# Design review: an antibody Fv against the Exiguobacterium DUF1871 domain-containing protein

Target sequence: MSSEELLKKYDPFHLGEGNYPTEMSAILRLLTVHDQISPLAEAIGIVFEESFDERPDQQELILLATNLLLCEDSCEL

Starting Fv, with heavy (H:) and light (L:) chains each numbered sequentially: VH: EVQLVQSGAEVKKPGESLKISCKGSGYNFNKYIIGWVRQMPGKGLEWMGYITPKLNYKRYSEKFKVQVTISADKSISTAYLQWSSLKASDTAMYYCARGGRLEFLGWVIDVWGQGTLVTVSS VL: DIVMTQTPLSLSVTPGQPASISCRSSQSLVDRGGNNLLHWYLQKPGQSPQLLIYEASNRFSGVPDRFSGSGSGTDFTLKISRVEAEDVGVYYCMQSLLLPYTFGQGTKVEIK

All structures and binding outcomes here are computed predictions, not measurements.

## Trial 1: K to R at H:31, L to M at H:55

K to R at position H:31 with L to M at position H:55 leaves the predicted hold on the target about as it was. In CDR-H1, H:K31 rests against target D73, whereas arginine only grazes that loop. In CDR-H2, methionine keeps the leucine's contacts with target I37 and L69 and adds L70, without evident net benefit. The starting design remains the reference.

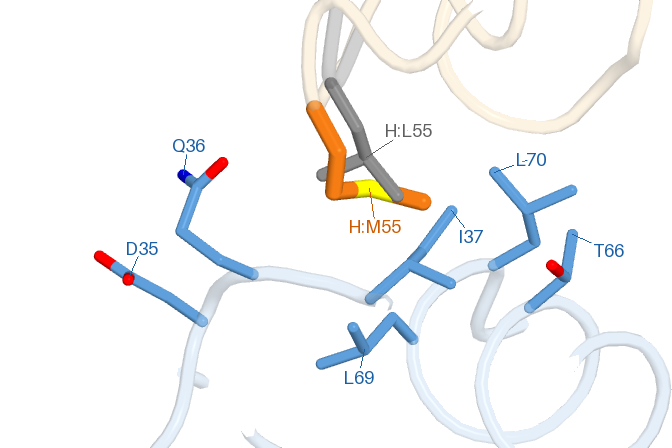
L to M at H:55 near target I37, L69 and L70, with the old side chain gray, the new one orange and target residues blue. Dashes in these pictures mark polar contacts in a single prediction; the description keeps to bonds found in a majority of the models.

## Trial 2: K to V at H:54

By the model's reckoning, K to V at position H:54 gives a weaker binder than the reference. The lysine lies against target L70, which a short, branched valine may fail to reach. The variant cannot be placed reliably, so this is only an inference. H:K54 stays.

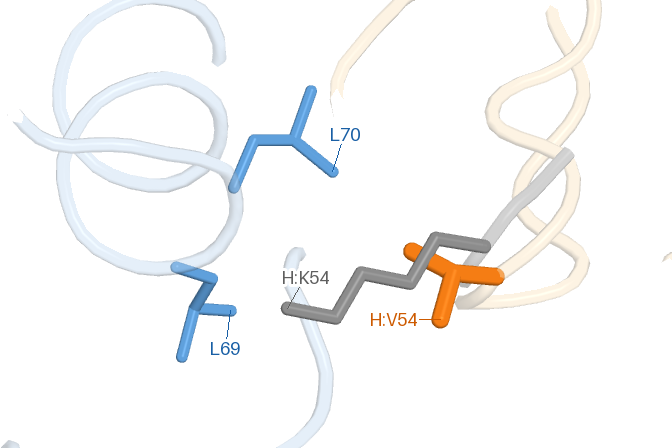
K to V at H:54 beside target L69 and L70.

## Trial 3: R to S at L:32

Bearing R to S at position L:32, the Fv is predicted to bind with essentially unchanged strength. This CDR-L1 arginine forms a salt bridge with target E60 and a hydrogen bond to the P12 backbone. Serine instead hydrogen-bonds to E60, and L:L98 settles against target Q59, so the positive charge appears dispensable. The reference stands.

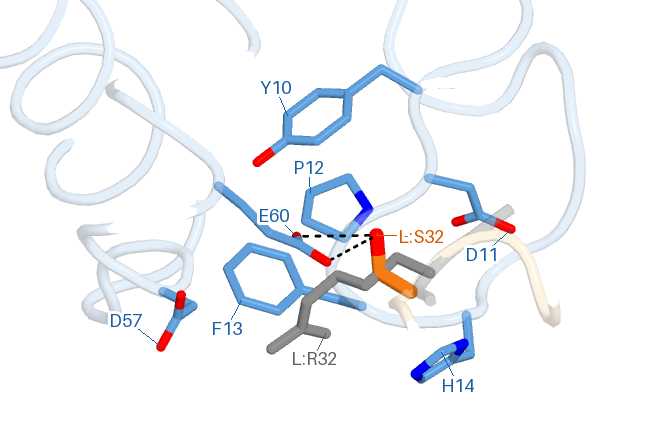
R to S at L:32 near target P12 and E60.

## Trial 4: W to F at H:107

In the computational screen, W to F at position H:107 is predicted to leave binding about the same. The CDR-H3 tryptophan covers target L63, N67 and L70 and hydrogen-bonds to N67. Phenylalanine lacks the ring NH and retains only L63. The contacts do not explain why this loss is tolerated. H:W107 stays.

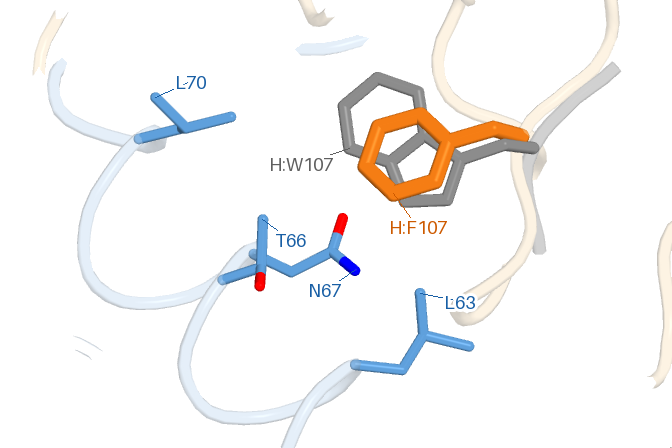
W to F at H:107 against target L63, T66, N67 and L70.

## Trial 5: K to D at H:31

K to D at position H:31 versus the reference is roughly a tie in predicted binding. Contact with target D73 gives way to contact with C71 and a hydrogen bond to S74. H:R101 and H:D110 also engage the target's C-terminal tail, while L:L99 loses its backbone hydrogen bond to target Q59. These changes may cancel, and the substitution is not kept.

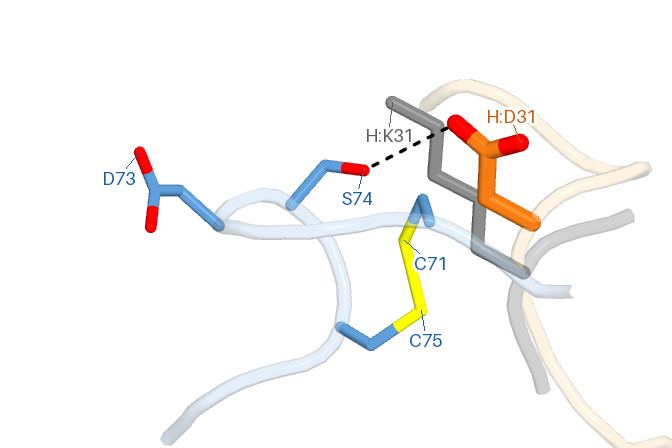
K to D at H:31 beside target C71, D73 and S74.

## Trial 6: L to E at L:98

L to E at position L:98 leaves the modelled grip much as it was. Both side chains merely brush target Q59 from CDR-L3, so the added charge probably has little to act on. The reference is unchanged.

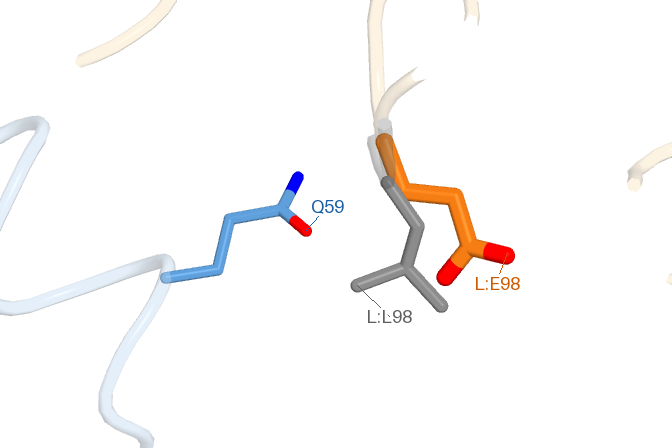
L to E at L:98 next to target Q59.

## Trial 7: Y to A at H:32, F to Y at L:60

The model rates Y to A at position H:32 with F to Y at position L:60 about as good a binder as the reference. Alanine gives up a glancing contact with target E76, and neither aromatic residue at L:60 engages the target steadily. H:K31 picks up target E72. Both substituted positions seem peripheral in this design, and neither change is kept.

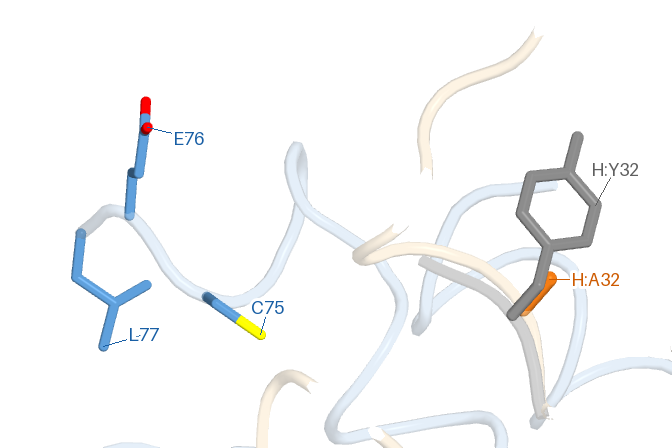
Y to A at H:32 near target C75, E76 and L77.

## Trial 8: Y to L at H:32, T to F at H:52

With Y to L at position H:32 and T to F at position H:52, the Fv is predicted to bind far less strongly. In the reference, H:T52 sits against target L70 and H:Y32 skims E76, but the variant has no dependable binding geometry. A phenyl ring may be too bulky beside L70, although neither substitution is tested alone. Both are dropped.

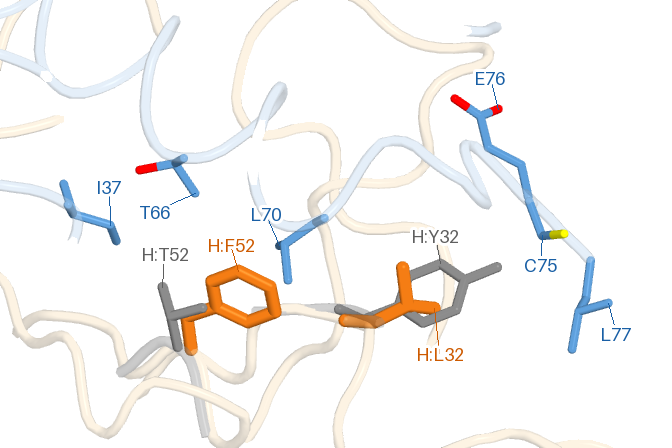
T to F at H:52 and Y to L at H:32, overlaid on the reference pose near target I37, L70 and E76.

## Trial 9: F to R at H:104

F to R at position H:104 is predicted to weaken binding. The CDR-H3 phenylalanine leans on target Y10, while the variant's placement is uncertain. A flexible, charged side chain plausibly makes a poor replacement for that aromatic contact. H:F104 stays.

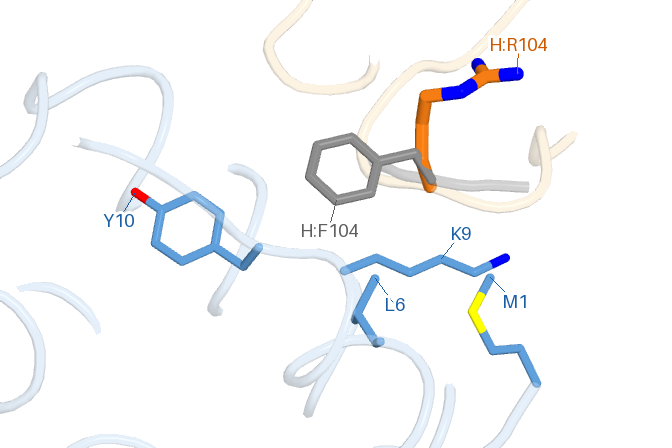
F to R at H:104 among target L6, K9 and Y10.

## Trial 10: G to V at H:100, R to S at L:32

For G to V at position H:100 plus R to S at position L:32, the predicted advantage goes to the variant. Glycine makes no lasting contact, whereas valine reaches from CDR-H3 to target C75 and L77. Serine again trades the P12 contacts and E60 salt bridge for hydrogen bonding to target E60. Since serine alone is neutral in trial 3, the gain probably comes from valine giving the target's tail a nonpolar surface to rest on. The pair becomes the reference.

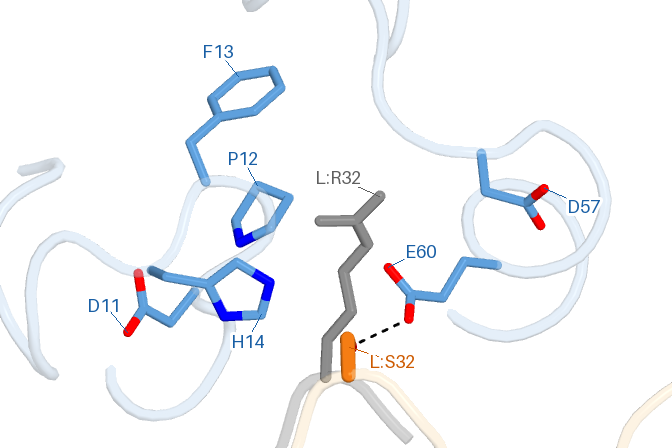
R to S at L:32 with target P12, D57 and E60.

## Trial 11: Y to W at H:57

Y to W at position H:57 leaves the predicted hold looser than the reference's. The larger CDR-H2 ring keeps target I37 and I62 and adds S38, while H:Y32 and H:R98 gain polar contacts with target E76. These additions do not account for the decline. The substitution is dropped.

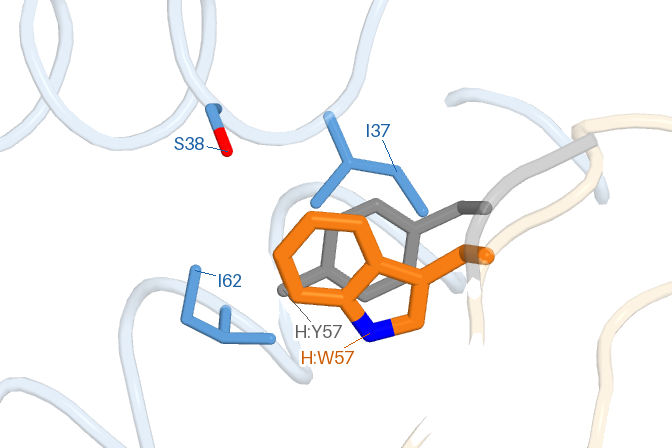
Y to W at H:57 beside target I37, S38 and I62.

## Trial 12: Y to D at H:57

By the model's reckoning, Y to D at position H:57 makes a stronger binder than the reference. Aspartate still touches target I37 but gives up I62. Nearby H:R59 now meets I62 and hydrogen-bonds to target S38. The small, acidic side chain may make room for this arginine and help orient it, which tryptophan would be unlikely to do. This variant becomes the reference.

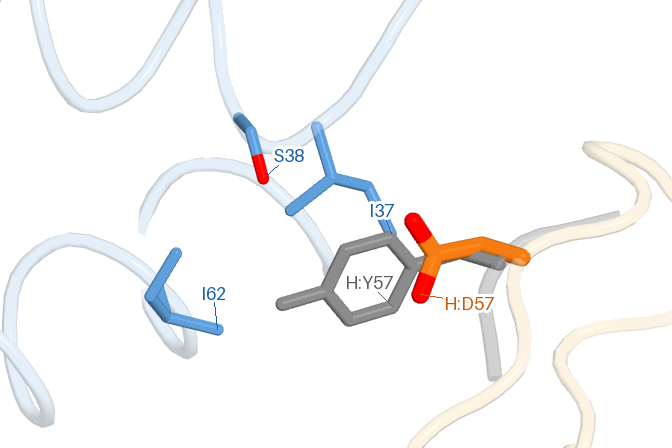
Y to D at H:57 beside target I37, S38 and I62.

## Trial 13: W to F at H:107, G to N at L:33

Carrying W to F at position H:107 and G to N at position L:33, the Fv is expected to bind far less strongly. Phenylalanine meets target L63 and T66 but loses the tryptophan's L70 contact and N67 hydrogen bond. The asparagine grazes target K9, where glycine has no steady contact, and neighbouring L:S32 loses a backbone hydrogen bond to target E60.

Because H:F107 is tolerated in trial 4, replacing the glycine may be distorting CDR-L1. The reference has changed since then, however, so either substitution or their combination could be responsible. Neither is kept.

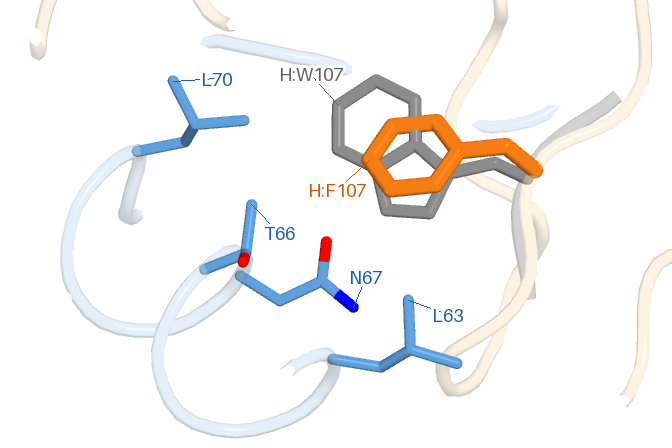
W to F at H:107 alongside target L63, T66, N67 and L70.

## Trial 14: T to V at H:52, L to V at H:55

In the screen, T to V at position H:52 with L to V at position H:55 is predicted to strengthen binding. H:V52 swaps a hydroxyl for a methyl group, keeping target L70 and adding I37. The shorter H:V55 retains I37 and releases L69. Elsewhere, H:F104 loses target L6, and L:S32 loses its backbone hydrogen bond to E60. Compact nonpolar side chains may suit the hydrophobic patch around target I37 and L70, but their separate contributions are unknown. Both enter the reference.

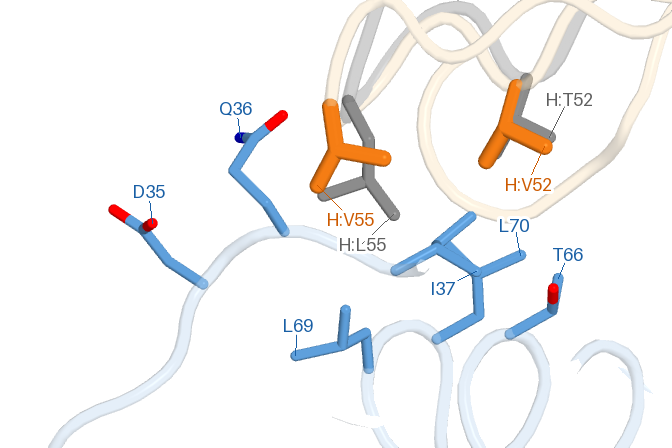
T to V at H:52 and L to V at H:55 near target I37, L69 and L70.

## Trial 15: L to G at H:102

L to G at position H:102 has the advantage over the reference in predicted binding. The CDR-H3 leucine touches target L77, while glycine has no stable contact. H:E103 gains a backbone hydrogen bond to target K9, H:F104 regains L6 and H:V52 reaches T66. In exchange, H:W107 lets go of target N67, and L:F60 of L77. Glycine's backbone freedom may let the loop settle better against the target's N-terminal helix. The substitution is kept.

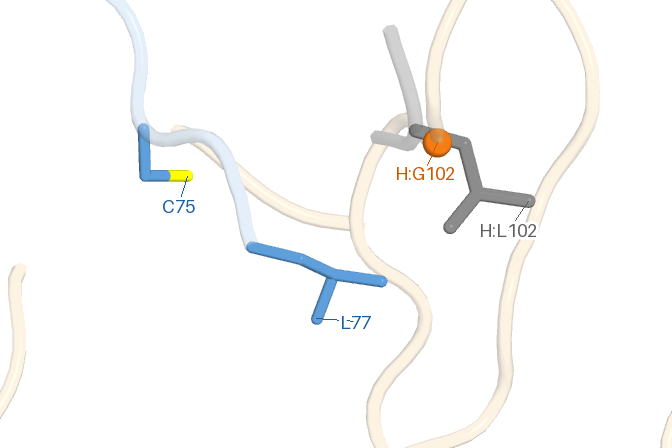
L to G at H:102 near target C75 and L77.

## The final design and what the predictions favor

The best design comes from trial 15 and carries H:V52, H:V55, H:D57, H:V100, H:G102 and L:S32. Its interface is confidently modelled, and its predicted binding is far better than the starting design's.

Final sequence: VH: EVQLVQSGAEVKKPGESLKISCKGSGYNFNKYIIGWVRQMPGKGLEWMGYIVPKVNDKRYSEKFKVQVTISADKSISTAYLQWSSLKASDTAMYYCARGVRGEFLGWVIDVWGQGTLVTVSS VL: DIVMTQTPLSLSVTPGQPASISCRSSQSLVDSGGNNLLHWYLQKPGQSPQLLIYEASNRFSGVPDRFSGSGSGTDFTLKISRVEAEDVGVYYCMQSLLLPYTFGQGTKVEIK

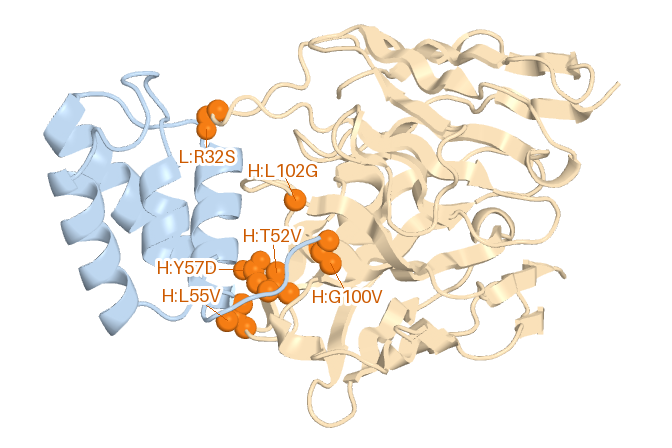
The final complex, with the target pale blue, the binder pale orange and side chains that differ from the start as orange spheres.

The predictions favor a hydrophobic CDR-H3 against the target's helices. H:F104 meets target L6 and Y10, and H:W107 covers L63, T66 and L70. H:L105 lies among target L6, Y10 and L64, and H:E103 pairs with K9, though neither is varied here. The loop does best with valine at H:100, facing target L77, and glycine at H:102.

In CDR-H2, they favor compact nonpolar residues at H:52 and H:55 around target I37 and L70, lysine at H:54, and aspartate at H:57 beside H:R59. On the light chain, serine at L:32 suffices to engage target E60. The charge changes tried at H:31 and L:98 bring no clear benefit.

The predictions argue against valine at H:54, tryptophan at H:57 and arginine at H:104, and most strongly against pairing H:F52 with H:L32 or H:F107 with L:N33.